# Fitting a nanobody to an AraC/XylS-type helix-turn-helix domain

A protein surface that mixes charged and nonpolar groups poses a chemical problem: a binder gains by shielding nonpolar atoms from water, but pays for any charge it buries without a partner. The site considered here is such a surface, formed by helices and loops of an HTH araC/xylS-type domain-containing protein from an unclassified Paenibacillus. The binder is a nanobody (VHH) of 123 residues.

Target sequence: MFETIAEEARNQLLHGRTFADQVYKWVTRCMPSSFPSVKDAASNFNVSVRTLQSNLKQEQATYNQLFNKARMEFAVHYLKIPHFTVGEIAYLLQFSEPSAFQSAFKRWTGLPPGQFRETCRYKQRGVPYNK

Starting binder: QVQLVESGGGLVQAGGSLRLSCAASGATLGINVMTWFRQAPGKEREFVAAVTWIGGVTTYLPSVKGRFTISRDNAKNTVYLQMSSLKPEDTAVYYCGGRENFDNPRSDSGVYWGQGTQVTVSS

Here is the predicted structure of the unmutated complex.
């Protein structure tokens, strides 16, 4: 319908229809239920791992970059849930240790995970932050 | 590669409002931080605001905090700068930029730039 066509057009503008966009979108749909390897992605797209990597390289991307971008999207989601500690989130997203997660999250968002969580807490209260 | 196109500038009286837009196209998956800088004649380029794709974390130049709001339209790969309570001091060419990561968000190194849009605030 018109809404579906408009949604498709917006997705093309935001993510494009490149192979890298397709891989990223697929990885994002797999998470958080599974954390697909490059081998899993190659199987899904009916190509060898080498072909997958070559296609992504032509777009100046790597599978690891797309995978980590997706992980950080879900990190944001988990940080909004008060029952998960930063350490638990690190392991849920398959980081080897919490410090690795904290460094990666800060690189992507500019804030450590704990500080990011505090900003979400203030916004959820619906009261303007004026301190 | 990546193309950034600004629009929405113009002439406005002090106290007025403008909304700047920056549309990004091309290989945009490598852009994770969108920024606005401005430059008045004879002055150095000045950081104004930034927003991260992941998390939507915003940062503002102190003198514009509370008056300017940076936001991103998820559907359009477009970043906005809503400017209100404009002052003559805000007169400048405003530039949209895109960068890979939040390391040195105030740096103009490693940034894809648009052409700029003129904002003029009369007293």
């Amino acid at each position: 319908m018109f809404e579906t066509i408009a949604e498709e057009a917006r997705n093309q503008l935001l993510h494009g229809r490149t192979f890298a966009d397709q891989v990223y979108k697929w990885v994002t749909r797999c998470m958080p239920s599974s954390f697909p390897s490059v081998k899993d992605a190659a199987s899904n797209f009916n190509v060898s791992v080498r072909t997958l990597q070559s296609n992504l390289k032509q777009e100046q991307a790597t599978y690891n970059q797309l995978f980590n971008k997706a992980r950080m999207e879900f990190a944001v989601h988990y940080l909004k849930i008060p029952h998960f500690t930063v350490g638990e989130i690190a392991y849920l997203l398959q980081f080897s240790e919490p410090s690795a997660f904290q460094s990666a999250f800060k690189r992507w968002t500019g804030l450590p995970p704990g500080q990011f969580r505090e900003t979400c807490r203030y916004k959820q209260r619906g009261v303007p932050y004026n301190k | 590669q990546v193309q950034l196109v600004e629009s929405g500038g113009g002439l406005v009286q002090a106290g007025g409002s403008l909304r700047l837009s920056c549309a990004a196209s091309g290989a945009t998956l490598g852009i994770n931080v969108m920024t606005w800088f401005r430059q008045a004649p004879g002055k150095e380029r000045e950081f104004v605001a930034a927003v991260t794709w992941i998390g939507g974390v915003t940062t503002y130049l102190p003198s514009v905090k509370g008056r300017f709001t940076i936001s991103r339209d998820n559907a359009k790969n477009t970043v906005y700068l809503q400017m209100s309570s404009l002052k003559p001091e805000d007169t400048a060419v405003y530039y949209c930029g895109g960068r890979e990561n939040f390391d040195n968000p105030r740096s103009d190194s490693g940034v894809y730039w648009g052409q700029g849009t003129q904002v003029t605030v009369s007293s």

Every structure and outcome below is computed, so each effect on binding is a plausible guess rather than a measurement. Residues are numbered sequentially along each chain, not by an antibody scheme. Each step makes one change to the parent sequence, meaning the best binder so far.

## Step 1: I54K

Q: Is I54K, in CDR2, likely to make the binder stickier toward the target?

A: No, it is predicted to be far less sticky. In the parent sequence, binder I54 rests against target K69, M72, E73 and W108. With lysine there, no reliable bound arrangement emerges. A plausible reading is that the methionine, the tryptophan and the carbon stems of the charged residues form a nonpolar seat that suits a charge poorly, even with target E73 nearby. I54 stays.

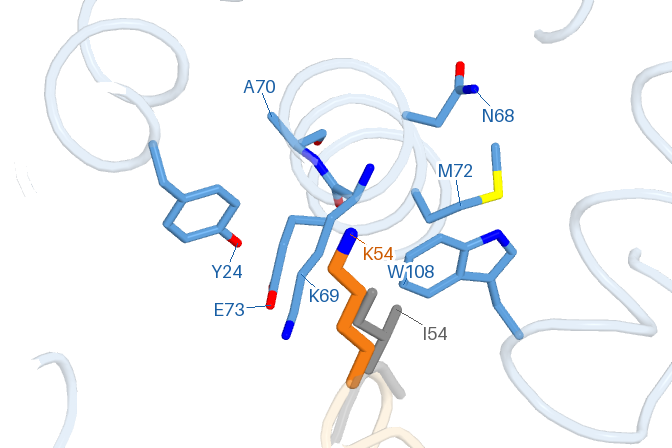
I54K laid onto the parent's pose, with the old side chain gray, the new one orange and target residues, including K69, M72, E73 and W108, blue. The close-ups each come from a single predicted structure, whose polar contacts are dashed; the text goes by what most predictions agree on, which may be fewer bonds.

## Step 2: T52W

Q: Is T52W, in CDR2, a gain or a loss for binding?

A: Seemingly a gain, as modelled. Binder T52 touches target T109, while the tryptophan covers both T109 and G110. A glycine leaves the target backbone exposed, which may give a broad, flat ring somewhere to lie.

The binder also shifts on the target. Its L29 reaches target Y24, and its A75 makes a backbone hydrogen bond to target H15. In exchange, binder N32 loses its hydrogen bond to target K69, and binder N101 and F102 move off target R107 and T109, respectively. The benefit may therefore come partly from the new pose. T52W joins the parent sequence.

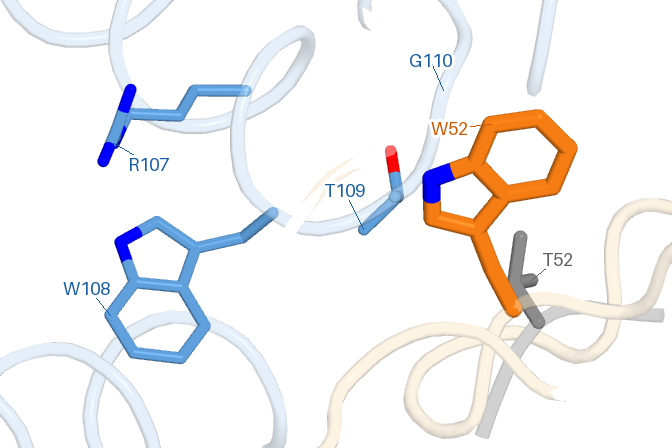
T52W beside target R107, W108, T109 and G110.

## Step 3: G55L

Q: Relative to the parent sequence, would G55L be expected to raise or lower binding?

A: Lower it, according to the prediction. Binder G55, in CDR2, only grazes target V76 and F116. Leucine would seem a good chemical match for these nonpolar neighbours, yet the variant cannot be placed on the target with confidence. There may be too little room, or the loop may need a backbone shape that glycine adopts most easily. G55 is kept.

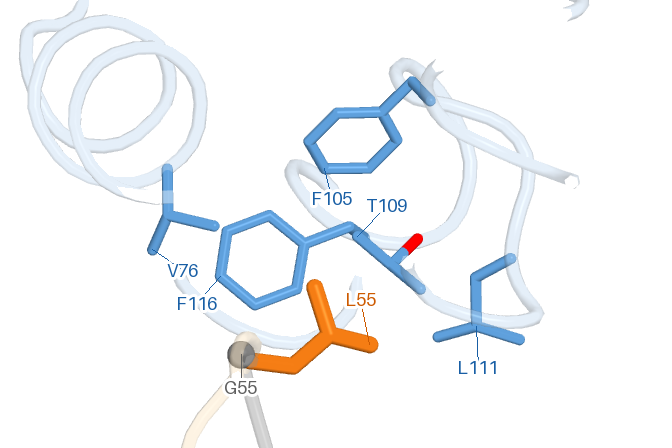
G55L near target V76, T109, L111 and F116.

## Step 4: G55K

Q: How does G55K compare with the parent sequence in affinity for the target?

A: Its predicted affinity falls far short. The glycine's light touch on target V76 and F116 gives way to an uncertain pose. Lysine is flexible, but it presumably raises the same problems of space or loop shape as leucine, while also bringing a charge to a nonpolar patch. The change is dropped.

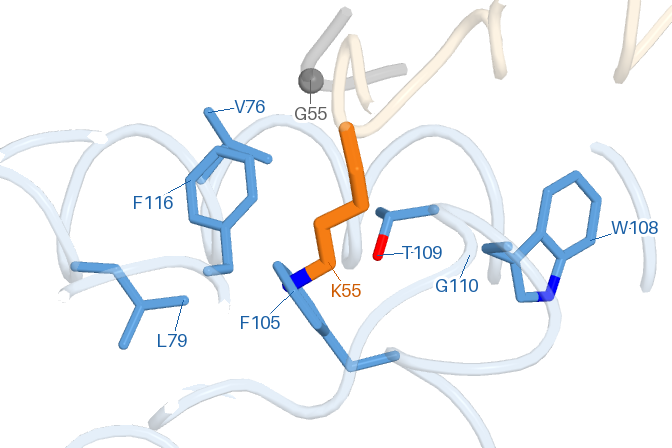
G55K laid onto the parent's pose, near target V76, L79, F105 and F116.

## Step 5: I54Y

Q: How does I54Y affect the thermodynamic favourability of binding?

A: The computed favourability goes down sharply. Binder I54 now nestles among target K69, M72, E73, W108 and T109, whereas the tyrosine variant finds no dependable fit. Tyrosine offers plenty of nonpolar surface, but its long, rigid ring and hydroxyl tip probably do not suit a space that holds a compact, branched side chain. The parent sequence keeps I54.

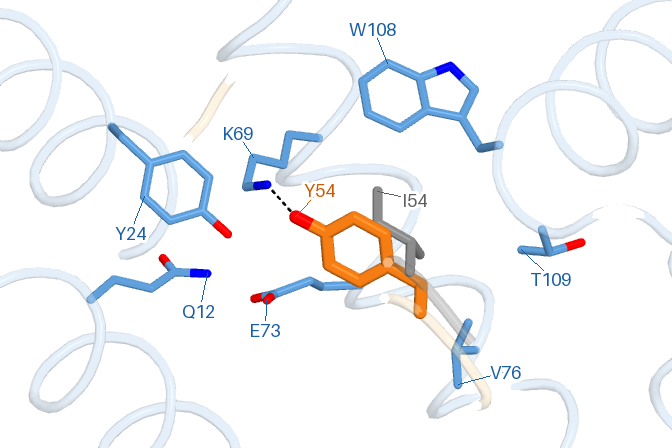
I54Y among target K69, E73, V76, W108 and T109.

## Step 6: L29P

Q: What is the impact of L29P, in CDR1, on binding strength?

A: Predicted binding strength decreases greatly. Binder L29 lies against target A20, D21, Y24, L66 and K69, and its backbone forms a hydrogen bond to that lysine. The proline variant has no well-defined pose. Proline has less reach than leucine and restricts the backbone, so it may both uncover this patch and distort the loop. It is not carried forward.

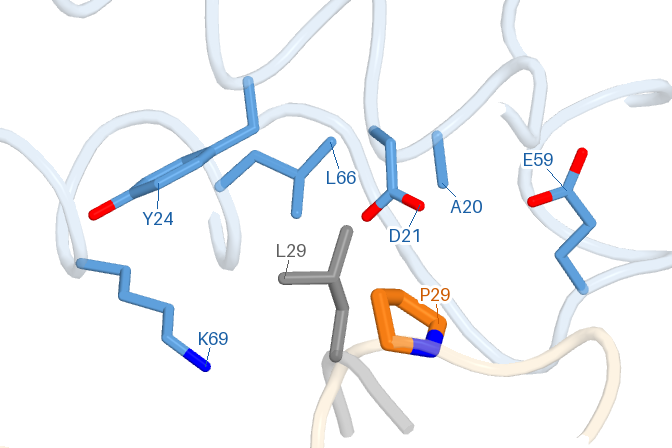
L29P laid onto the parent's pose, with target A20, D21, Y24, L66 and K69.

## Step 7: L29W

Q: Is L29W likely to make the binder stickier toward the target?

A: Yes, it is predicted to be stickier. Tryptophan keeps the leucine's packing against target A20, D21, Y24, L66 and K69 and extends to A61. Binder A27 also settles against target Q60, although the backbone hydrogen bond from position 29 to target K69 is not seen in this structure. The patch appears wide enough to reward a larger nonpolar surface. L29W joins T52W in the parent sequence.

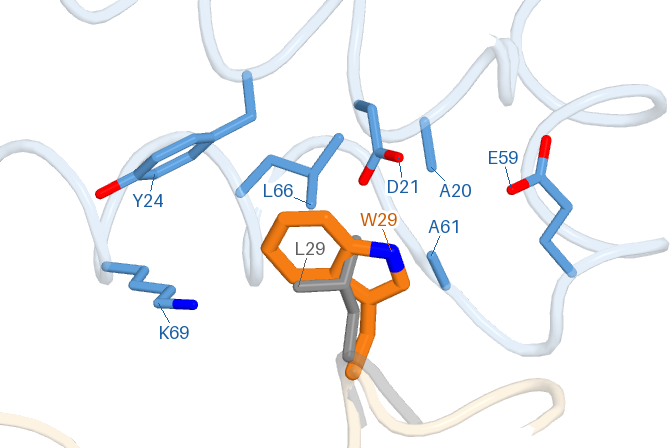
L29W with target A20, D21, Y24, A61, L66 and K69.

## Step 8: W29R

Q: Would you call W29R a gain or a loss for binding?

A: Seemingly a large loss, by the prediction. Binder W29 spans target A20, D21, Y24, A61, L66 and K69, but with arginine no trustworthy pose is found. Arginine could in principle pair with target D21. The result suggests that covering the nonpolar parts of the patch matters more, and the positive charge of target K69 may be unwelcome too. W29 stays.

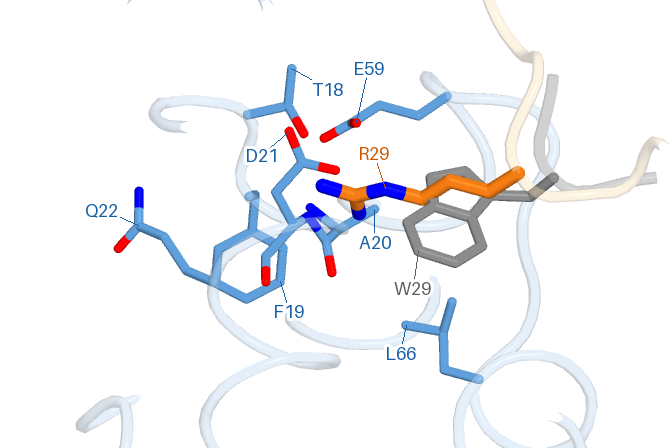
W29R laid onto the parent's pose, near target A20, D21, E59 and L66.

## Step 9: W52T

Q: Would W52T, a return to the starting residue, be expected to raise or lower binding?

A: It is expected to lower it. Threonine keeps the contact with target T109 but gives up G110. Elsewhere, binder N32 gains a hydrogen bond to the backbone of target W108, binder V57 meets target T109, and binder F102 pairs backbone to backbone with target R107. These additions apparently do not make up for the missing ring, which agrees with step 2. W52 is retained.

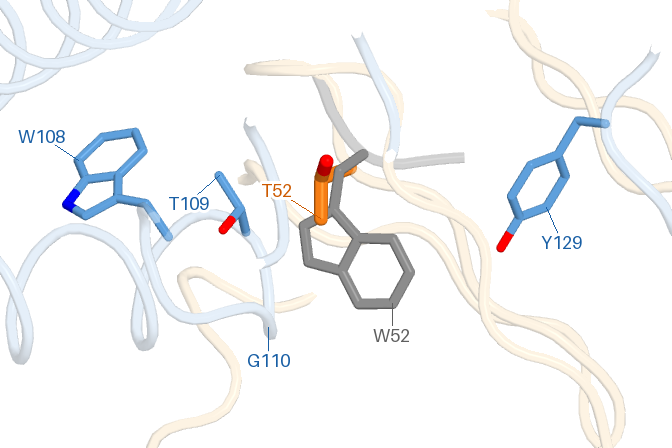
W52T beside target W108, T109 and G110.

## Step 10: G55V

Q: How does the affinity of G55V compare with that of the parent sequence?

A: It falls well short, with a large predicted drop. Where binder G55 brushes target V76 and F116, valine leaves the complex without a convincing arrangement. Valine branches right beside the backbone, making it awkward in tight spaces and tight turns. Together with leucine and lysine, it suggests that this position is best left without a side chain. G55 remains.

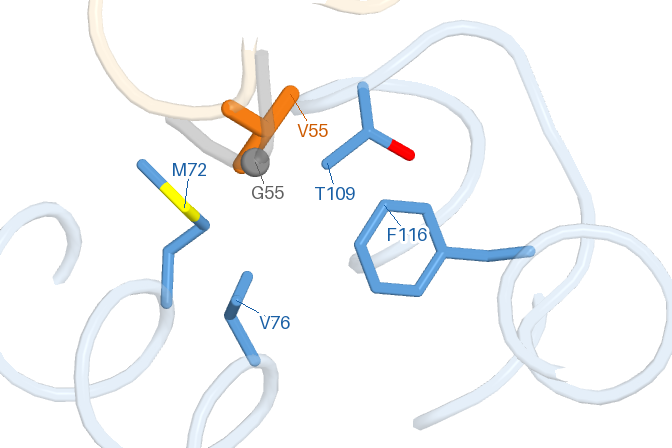
G55V near target M72, V76, T109 and F116.

## Step 11: T58L

Q: What does T58L, in CDR2, do to the thermodynamic favourability of binding?

A: It goes down in the computed comparison. Neither threonine nor leucine at binder position 58 makes lasting contact with the target. Binder W52 picks up target W108, while binder A27 loses touch with target E59. These indirect shifts do not clearly explain the result. The parent sequence keeps T58.

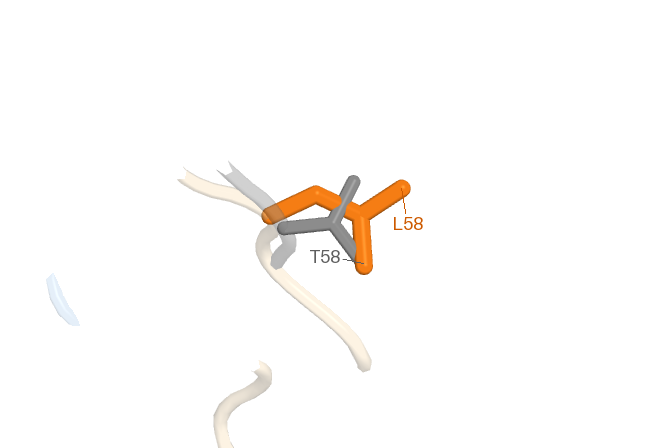
T58L, with no target residue close enough to be drawn.

## Step 12: N32K

Q: What impact does N32K, in CDR1, have on binding strength?

A: Modelled binding strength decreases steeply. Binder N32 sits against target W108, and the lysine variant cannot be positioned reliably. In earlier structures this asparagine forms a hydrogen bond to target K69 or to the backbone of target W108. A longer, positive side chain may be crowded there, or repelled by target K69 and R107. N32 stays.

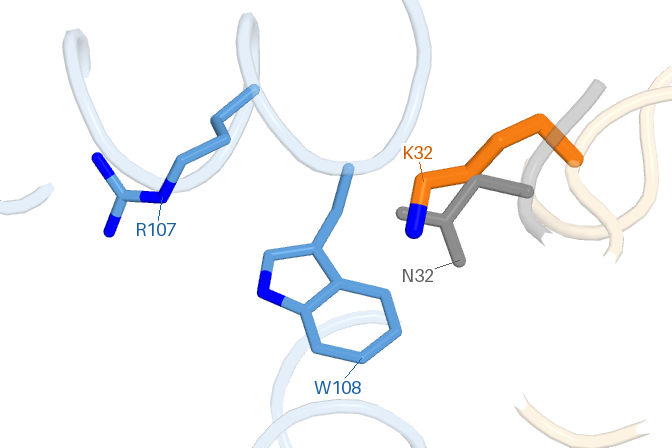
N32K beside target R107 and W108.

## Step 13: P105Y

Q: Is P105Y, in CDR3, likely to make the binder stickier?

A: No, it is expected to be much less sticky. Binder P105 has no consistent contact with the target, yet replacing it leaves the whole pose in doubt. The contacts offer no explanation, though the proline may help hold CDR3 in a useful shape. The change is set aside.

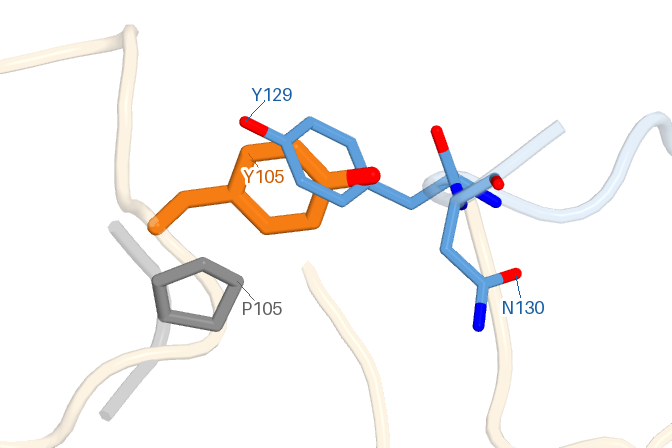
P105Y laid onto the parent's pose, near target Y129 and N130.

## Step 14: W53L

Q: Does W53L, in CDR2, amount to a gain or a loss for binding?

A: Seemingly a gain, as computed. Neither residue at binder position 53 holds a steady contact with the target. The differences appear elsewhere: binder N32 gains a hydrogen bond to the backbone of target W108, and binder D103 forms a salt bridge with target R107. Removing bulk between binder W52 and I54 may let the loops settle more comfortably. W53L joins L29W and T52W in the parent sequence.

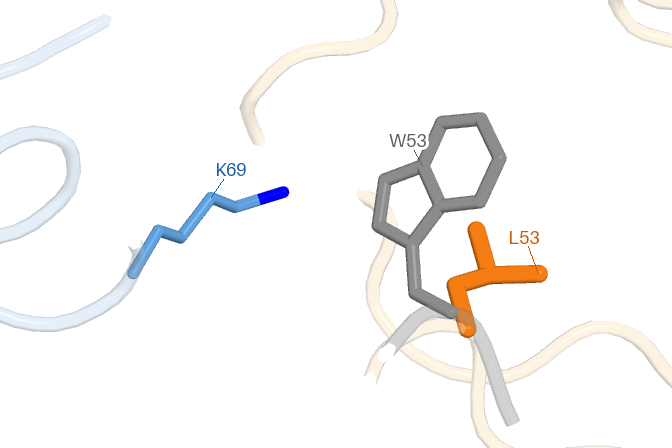
W53L with target K69.

## Step 15: N101F

Q: Relative to the parent sequence, would N101F be expected to raise or lower binding?

A: Lower it, and by a wide predicted margin. Binder N101, in CDR3, makes only glancing contact with target R107. An aromatic ring can stack on arginine, but this variant yields no credible pose. The small polar residue may matter to the shape of the loop, though the contacts do not settle this. N101 is kept.

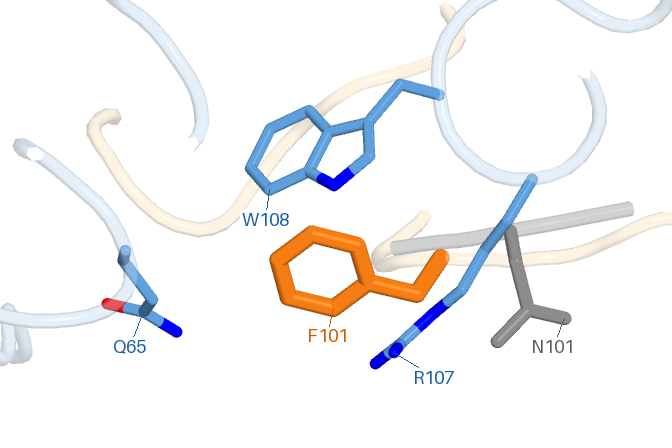
N101F near target Q65, R107 and W108.

## Step 16: R106Y

Q: How does R106Y, in CDR3, compare with the parent sequence in affinity?

A: Its modelled affinity falls short. Binder position 106 has no persistent target contact before or after the change. Binder E100 gains a hydrogen bond to target Q65 and binder N101 presses against target R107, so the contacts do not account for the decline. New contacts alone are no guarantee of a better design. R106 stays.

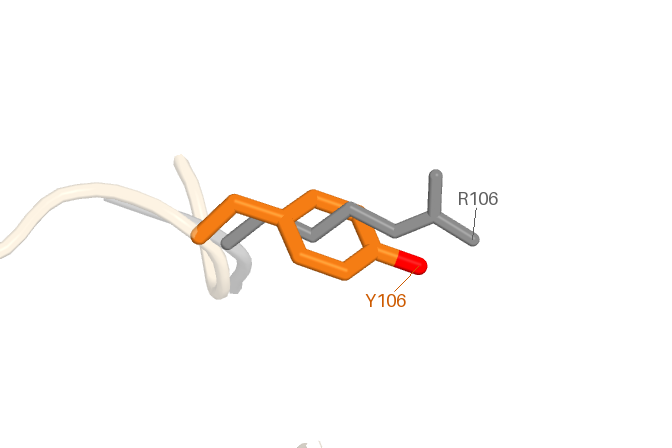
R106Y, with no target residue near enough to be shown.

## Step 17: I54T

Q: How is the thermodynamic favourability of binding affected by I54T?

A: It is predicted to go down a long way. Threonine still touches target M72, E73 and T109, but it loses the isoleucine's contact with W108 and trades packing against K69 for a hydrogen bond. New hydrogen bonds also link binder W29 to target D21, binder E100 to target Q65, and the backbones of binder G30 and target Q60. The backbone hydrogen bond from binder W29 to target K69, present in the parent sequence, disappears.

Hydrogen bonds at a surface largely replace bonds to water, so they probably repay little of the lost nonpolar packing. As with lysine and tyrosine, the result points to a seat that suits isoleucine in both shape and chemistry. I54 is retained.

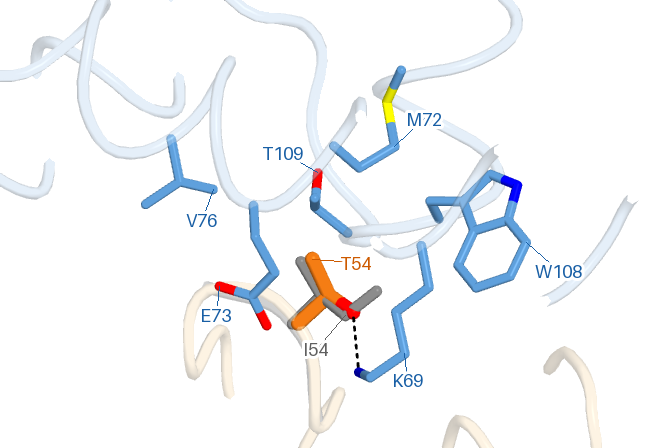
I54T among target K69, M72, E73, W108 and T109.

## The resulting design

The best design is L29W/T52W/W53L. It is predicted to bind far better than the starting binder, with moderate confidence in the modelled interface.

Final sequence: QVQLVESGGGLVQAGGSLRLSCAASGATWGINVMTWFRQAPGKEREFVAAVWLIGGVTTYLPSVKGRFTISRDNAKNTVYLQMSSLKPEDTAVYYCGGRENFDNPRSDSGVYWGQGTQVTVSS

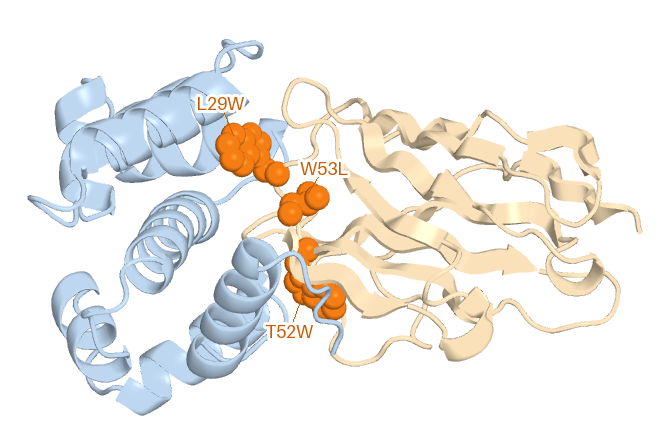
The whole final complex, with the target pale blue, the binder pale orange and the side chains that differ from the start as orange spheres.

## What this target wants from a binder

The predictions favour well-fitted nonpolar side chains in CDR1 and CDR2. Tryptophan at binder position 29 covers the broad patch of target A20, D21, Y24, A61, L66 and K69, and tryptophan at 52 lies across target T109 and G110. Position 54 favours a compact, branched hydrocarbon, isoleucine, against target M72, W108 and their neighbours. Binder V57, never varied here, adds packing against target T109, L111 and F116. At binder position 53, leucine is preferred to tryptophan, apparently for indirect reasons.

Polar contacts complete the modelled interface. Binder N32 bonds to the backbone of target W108, binder D103 pairs with target R107, and binder Y112 bonds to target Q60, which binder Q1 and A27 also touch.

The predictions disfavour a positive charge at binder positions 29, 32, 54 and 55, proline at 29, and tyrosine or threonine at 54. They favour keeping glycine at 55, even beside an inviting nonpolar patch. They also advise care with binder T58, N101, P105 and R106, where the replacements tried lower predicted binding although these residues have little or no contact with the target.